The target is adenosylcobinamide kinase from Bacillota, or possibly one domain of it: MVLIIGGAYQGKTEAALEIAGKEPDRVMNRVHEWIRGRMEAGADQDEIRDELFAIAEHRKDMIFVADEIGCGIVPVDAFERKYRETAGRILCDLAKQADEVYRVVAGIPGKIKG

The starting nanobody, numbered sequentially along its chain: EVQLVESGGGLVQAGGSLRLSCAASGRTDGTYAMGWFRQAPGKERTFVARIFLKSGNTYYADSVKGRFTISRDNAKNTVYLQMNSLKPEDTAIYYCAAREFDRNFLPIYYWGQGTQVTVSS

The two are predicted to dock like this:
């Protein structure tokens, strides 16, 4: 599977759709927001990781798209700090399993793995 | 659609043990996790245990940790709940659940018929 990361509004979705071609259902957009939603529903880090990898097993050649989390100011709110840590660890685990990883900056994808 | 059949419920004295079984059949290829919930009379259905079918990773409610063990038989699409050191407060209908993803990658639950567990003091 493929992982695409970068800052917000950097063109990650467009890059994912170019890779997906005729198969847009391969794209799971906003994985970082999906992680937040799962945390808000009470799931812990290990369960969220297991769910995400179950998605990867269900659809071969998935393309995951996520904002980079953990850059910038450390949040004061305890939930936001835990979210930052949880999302970061899960995305690192996803990157380790990915065949290819791209980082998109200003609309330009750069392959950093694969 | 996945179909779930529970078995193994019954009456047991406090401190005793029971083993529940849940056999999955029908269309099982979308199921990524299976588990157990329970419902005492007049109460909400609550989570007990879950196993992810690919990884084998397990999750438990705090009230049952150390006493209950969820497992699976890889060959039979069957999950088990070993319940040890049973207490009267474990008395409930136990439901097997199967989890699949909807179009938004959120869980959908499928339920068995339930099996009664009664723990007498």

All structures and outcomes here were computed, so every shift in binding is a prediction rather than a measurement.

The first trial changed the binder's Arg99 to Ile, in CDR3. The arginine formed salt bridges with the target's Glu47 and Glu51 but also sat near its positively charged Arg38. Given this change, the model expected roughly unaltered binding, and the starting design remained the current lead. Ile99 found no steady partner, and the binder's Arg50 now lay near Arg38. Lost attraction and relieved repulsion may have roughly cancelled.

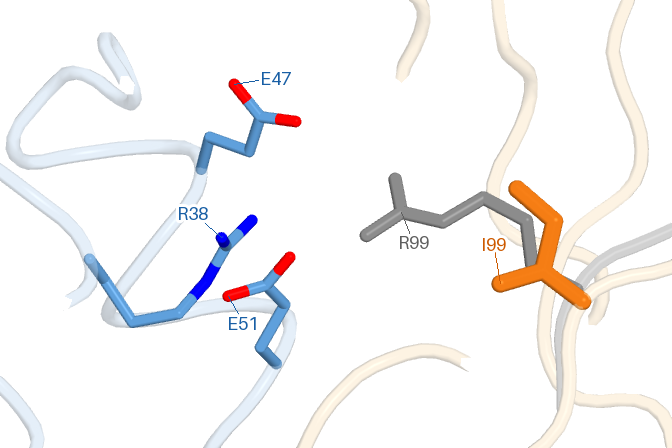
Arg99 to Ile beside Arg38, Glu47 and Glu51, with the old side chain gray, the new one orange and target residues blue. Throughout, dashed lines are the polar contacts of just the one model drawn; a bond that most other predictions lack is treated as absent in the text.

The second trial combined Arg99 to Glu with Phe105 to Met. Also in CDR3, Phe105 rested against the target's Met28, Ile55 and Met62, and its backbone hydrogen-bonded to Trp34. Compared with the current lead, this binder showed a predicted loss of affinity. The model could not place it reliably, leaving its contacts unknown. An acid facing two glutamates and a missing aromatic ring were both plausible causes.

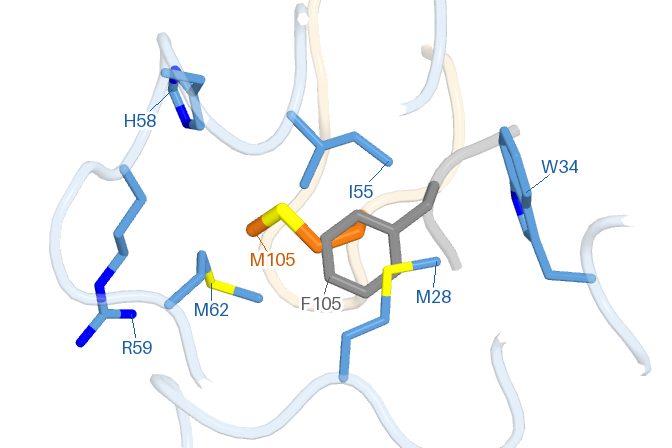
Phe105 to Met near the target's Met28, Trp34, Ile55 and Met62.

Next came Arg50 to Glu, in CDR2, with Phe105 to Gln. Arg50 had a salt bridge to the target's Glu47, while Phe105 covered the hydrophobic patch around Ile55. The pair pushed predicted binding sharply downward. No trustworthy arrangement emerged, but charge repulsion, a polar group on a greasy surface, or both could have been responsible.

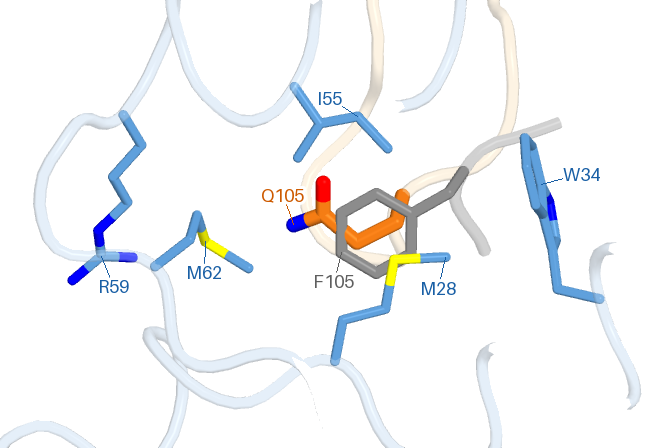
Phe105 to Gln with the target's Met28, Trp34, Ile55 and Met62.

Trial four changed only Tyr32 to Met, in CDR1, where the tyrosine lay against the target's Ala54. Given this change, the model expected diminished binding. It was also unsure where the binder sat. A flexible methionine may have been a poor substitute for a broad, rigid ring against the target's helix.

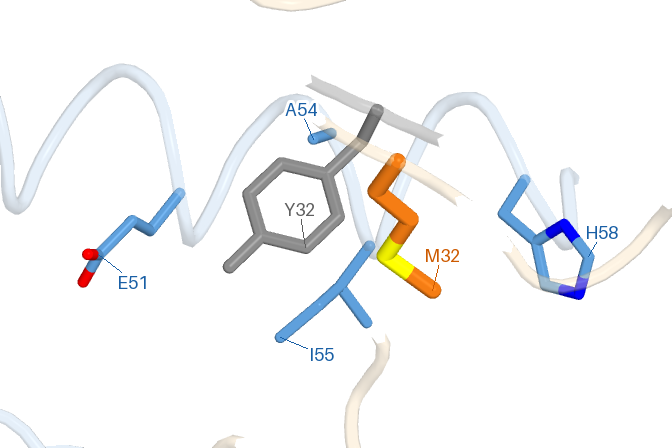
Tyr32 to Met near the target's Glu51, Ala54, Ile55 and His58.

Trial five paired Tyr32 to Ile with Asn57 to Glu. Tyr32 covered the target's Ala54, and Asn57, in CDR2, both touched and hydrogen-bonded to its Asp50. Relative to the current lead, this binder showed a large drop in predicted affinity. Its position was uncertain too. Replacing a hydrogen-bond donor with an acid beside Asp50 probably hurt, though that cost could not be separated from losing the ring.

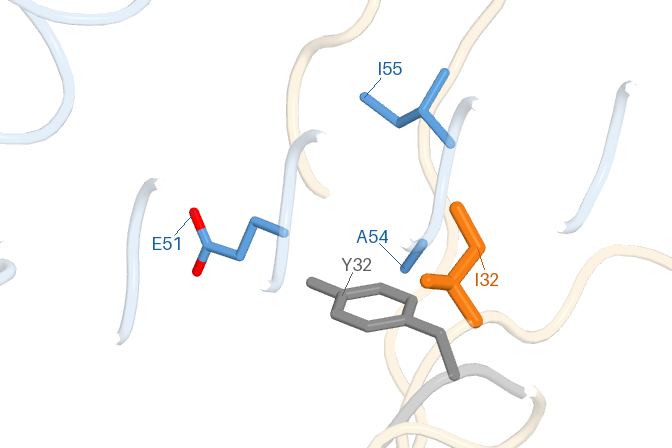
Tyr32 to Ile beside the target's Glu51, Ala54 and Ile55.

Trial six made Lys54 to Ser in CDR2 and Leu106 to Gln in CDR3. The lysine lay against the target's Glu57 and formed a salt bridge with it, while the leucine only grazed Trp34. Together, the changes moved predicted binding upward, and this design became the current lead. Ser54 just brushed Glu57, Gln106 remained marginal to Trp34, and the binder's Phe101 lost its contact with the target's Ala54. These contacts did not explain the gain.

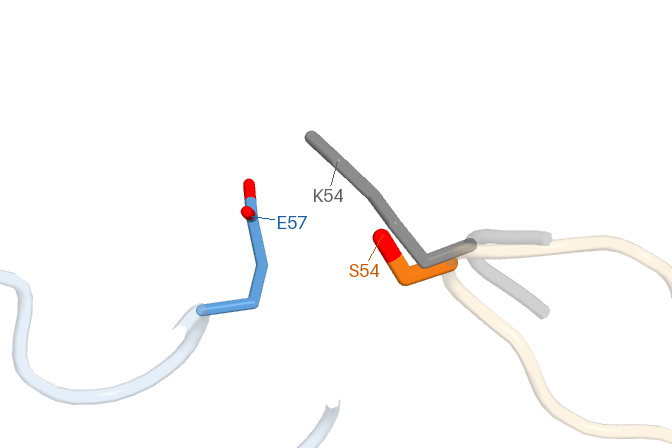
Lys54 to Ser next to the target's Glu57.

Trial seven changed Phe52 to Asn and Ser55 to Asn, both in CDR2. Phe52 stretched across the target's Glu47, Asp50 and Glu51, whereas Ser55 hardly reached Asp50. With these changes, the model expected greatly diminished binding. Asn52 only skimmed the target's Asp50 and Ala54, and Asn55 stayed at the fringe. The binder's Tyr32 and Arg50 gained packing against Glu51 and Glu47 respectively, apparently too little to compensate. Losing the ring was the likelier cause, since even acidic side chains offer carbon surface to pack against.

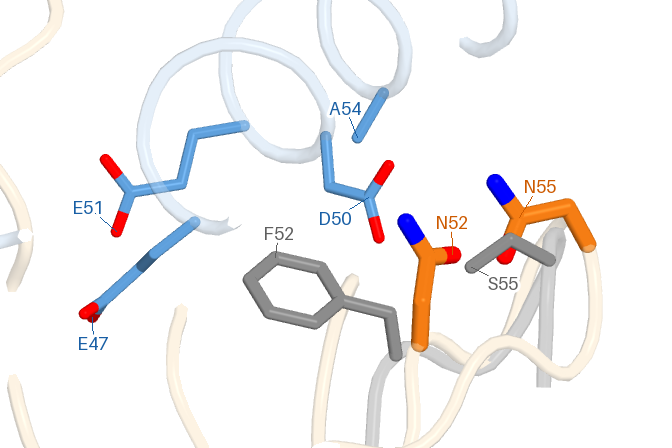
Phe52 to Asn and Ser55 to Asn by the target's Glu47, Asp50, Glu51 and Ala54.

Trial eight brought Asp29 to Ser, in CDR1, and Phe105 to Leu. Asp29 lightly touched the target's His58, and Phe105 still occupied the patch of Met28, Ile55 and Met62. Against the current lead, the binder showed lower predicted affinity. Ser29 remained peripheral, while Leu105 kept Met28, Ile55 and the backbone bond to Trp34 but traded Met62 for Arg59. Elsewhere, Ser54 gained a hydrogen bond to the target's Glu57, and Phe101 regained the target's Ala54. Leucine may have filled the patch less well, although it was not tested alone.

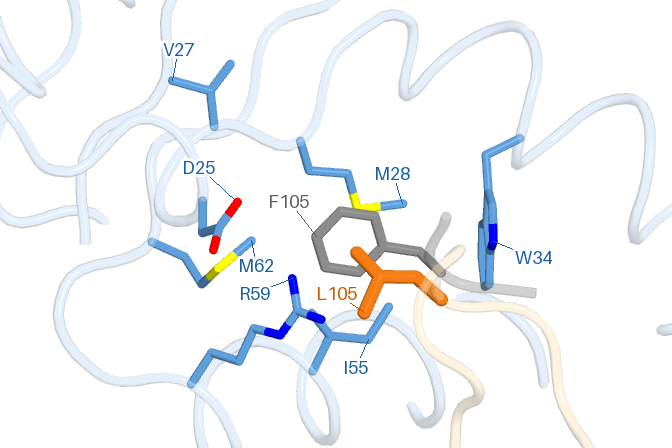
Phe105 to Leu among the target's Met28, Trp34, Ile55, Arg59 and Met62.

Trial nine combined Thr31 to Val, in CDR1, with Ser54 to Lys, restoring the original residue there. Thr31 had no lasting target contact, and Ser54 just brushed the target's Glu57. The combination pushed predicted binding upward and became the current lead. Val31 found no partner either, and Lys54 only grazed Glu57, without its earlier salt bridge. The contacts left this gain unexplained, and neither change could be credited alone.

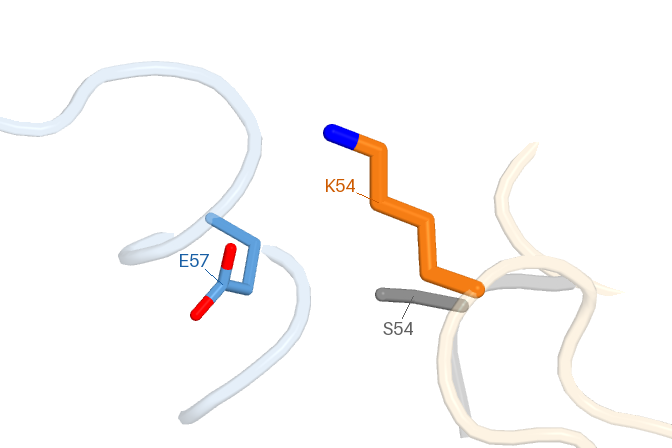
Ser54 to Lys beside the target's Glu57.

Trial ten changed Phe101 to Pro, in CDR3, where the phenylalanine pressed against the target's Glu51 and Ile55. Given this change, the model expected much weaker binding. It could not settle on a dependable complex. Proline both removes the aromatic surface and restricts the backbone, so it may have cost packing and distorted the loop.

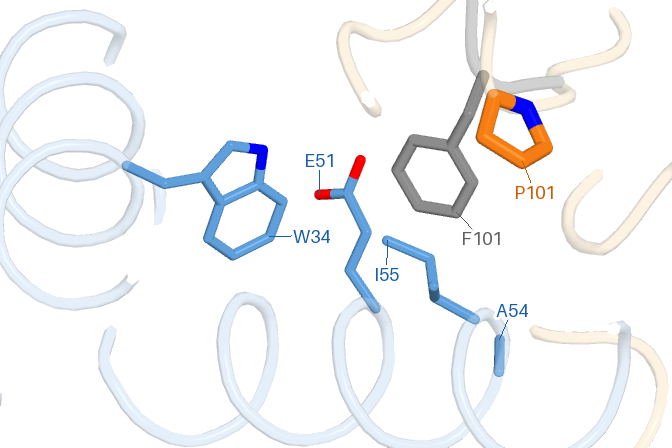
Phe101 to Pro near the target's Trp34, Glu51, Ala54 and Ile55.

Trial eleven changed Tyr109 to Asp, at a CDR3 position with no persistent target contact. Compared with the current lead, this binder showed a gain in predicted affinity and took its place. Asp109 made no steady contact either. However, Tyr32 gained a hydrogen bond to the target's Glu51 and Lys54 settled against Glu57, while Arg99 lost its salt bridge to Glu47. The benefit was probably indirect, perhaps through a shift in how the loops sat.

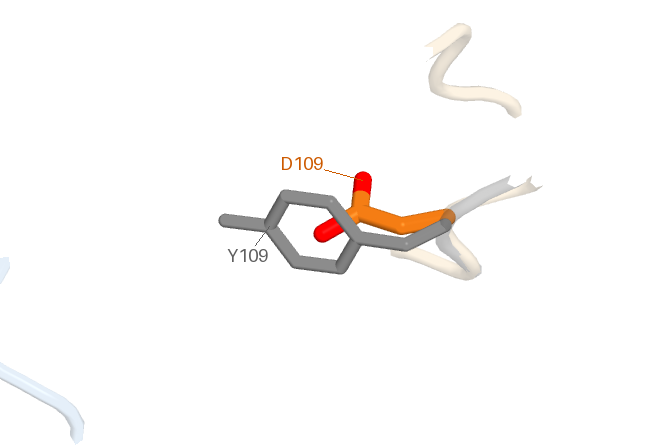
Tyr109 to Asp, with no target residue near enough to be drawn.

Trial twelve made Pro107 to Thr, in CDR3. In the current lead, this proline rested on the target's Arg38. The change sent predicted binding downward. Thr107 only skirted Arg38 and Glu51, although Phe101 picked up a contact with the target's Trp34. Proline probably supplied both a snug surface and useful loop stiffness.

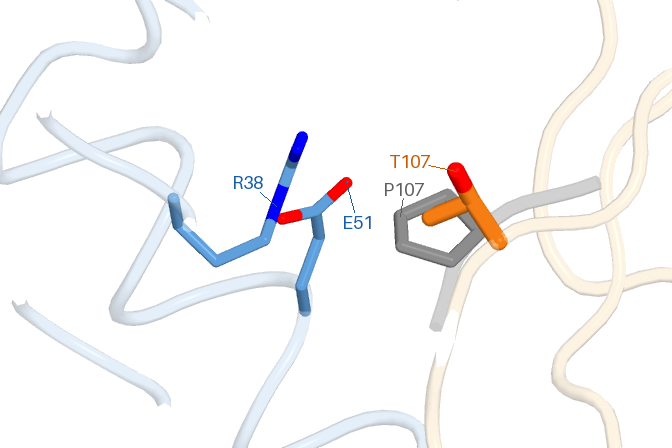
Pro107 to Thr beside the target's Arg38 and Glu51.

Trial thirteen joined Asp29 to Tyr with the same Pro107 to Thr. Asp29 lay at the edge of the target's His58, and Pro107 against its Arg38. Given both changes, the model expected severely diminished binding. Tyr29 now packed against His58, while Thr107 and Phe101 behaved as in the previous trial. The drop exceeded that for Thr107 alone, suggesting that tyrosine added a cost which its new contact did not explain.

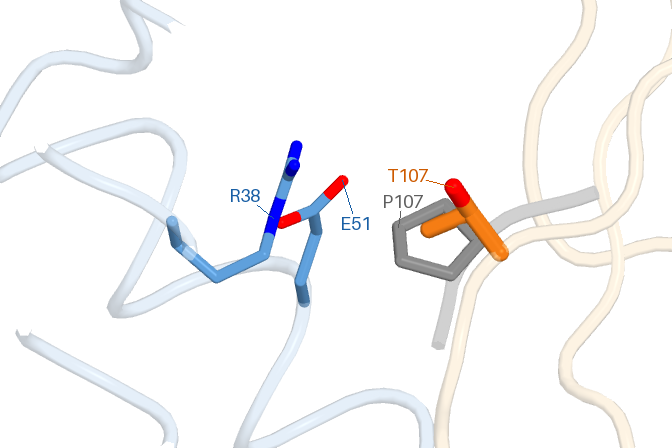
Pro107 to Thr with the target's Arg38 and Glu51.

Trial fourteen changed Arg99 to Ser and Phe105 to Ser. Arg99 paired with the target's Glu51 near Arg38, and Phe105 covered Met28, Ile55 and Met62. Next to the current lead, the binder showed a steep loss of predicted affinity. The model gave no reliable placement. Two small polar residues probably could replace neither the salt bridge nor the hydrophobic packing.

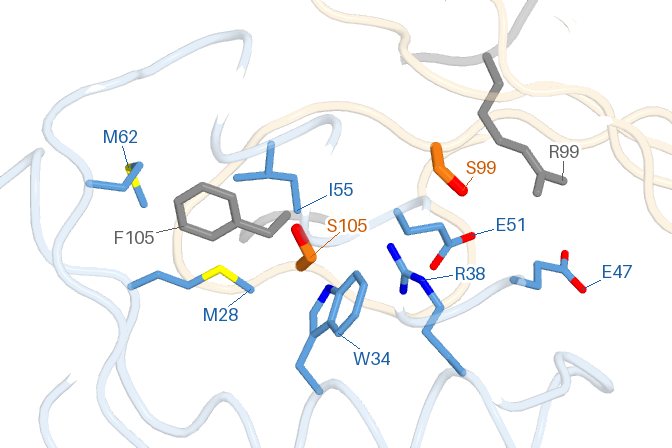
Arg99 to Ser and Phe105 to Ser near the target's Met28, Arg38, Glu51, Ile55 and Met62.

Trial fifteen combined Tyr32 to His with Arg99 to Pro. Tyr32 lay against the target's Glu51 and Ala54 and hydrogen-bonded to Glu51, which was also Arg99's salt-bridge partner. These changes drove predicted binding far downward. The resulting structure was too uncertain to read, but replacing two partners of Glu51 at once was a plausible cause, as was backbone strain from proline.

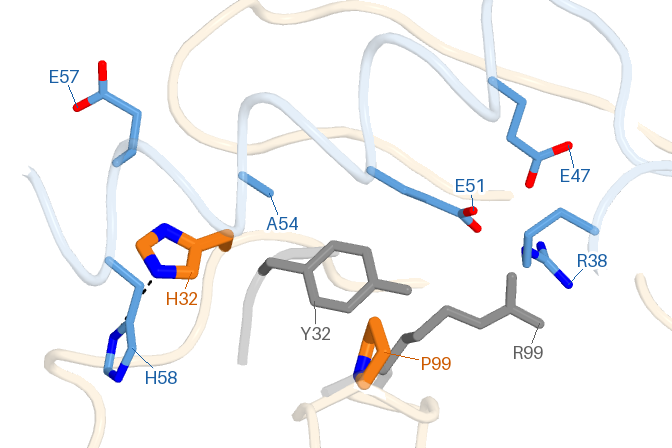
Tyr32 to His and Arg99 to Pro around the target's Arg38, Glu47, Glu51 and Ala54.

Trial sixteen changed only Arg99 to His, replacing the residue that bridged to the target's Glu51 beside Arg38. Given this change, the model expected greatly diminished binding. His99 held no steady contact, Tyr32 lost its hydrogen bond to Glu51, and Pro107 came off Arg38. Meanwhile, Phe101 reached the target's Trp34, Phe105 met its Arg59, and the binder's Asp102 made a backbone hydrogen bond to Arg59. Since isoleucine had been tolerated in the starting design, a lost salt bridge seemed an incomplete explanation. Histidine may have displaced the loop, or this lead may have depended more on arginine.

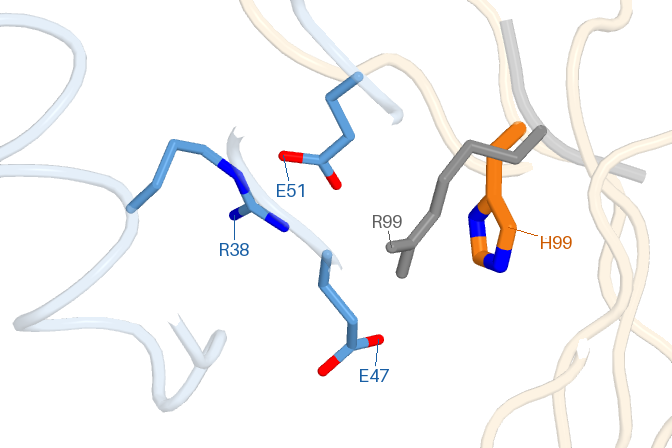
Arg99 to His beside the target's Arg38, Glu47 and Glu51.

The best design overall came from trial eleven and carried Thr31 to Val, Leu106 to Gln and Tyr109 to Asp. Its predicted binding was far better than the starting design's, with moderate confidence in the modelled interface.

Its sequence: EVQLVESGGGLVQAGGSLRLSCAASGRTDGVYAMGWFRQAPGKERTFVARIFLKSGNTYYADSVKGRFTISRDNAKNTVYLQMNSLKPEDTAIYYCAAREFDRNFQPIDYWGQGTQVTVSS

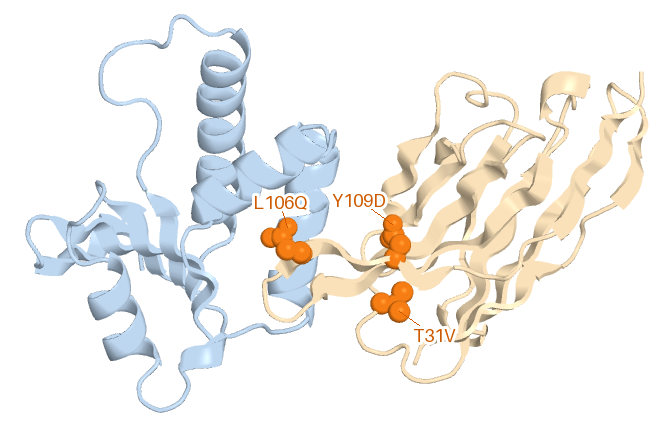
The final complex, with the target pale blue, the binder pale orange and the side chains that differ from the start as orange spheres.

Against this target, the predictions favor aromatic packing supported by partners for its acidic residues. The binder's Phe105 covers the target's Met28, Ile55 and Met62, Phe101 meets Glu51 and Ile55, and Phe52 spans Glu47, Asp50 and Glu51. Tyr32 adds a ring against Ala54 and a hydrogen bond to Glu51, while Pro107 fits against Arg38. For the acids, the modelled binder offers Arg50 to Glu47, Arg99 to Glu51, and hydrogen bonds from Asn57 and the unvaried Tyr59 to Asp50.

The predictions argue against replacing those rings, introducing acids opposite the target's acidic stretch, or putting proline at binder positions 99 and 101, though much of that evidence came from paired changes. The substitutions that lasted all sat at positions with little or no target contact, so the favored approach is to preserve the central contacts and explore the loop residues around them.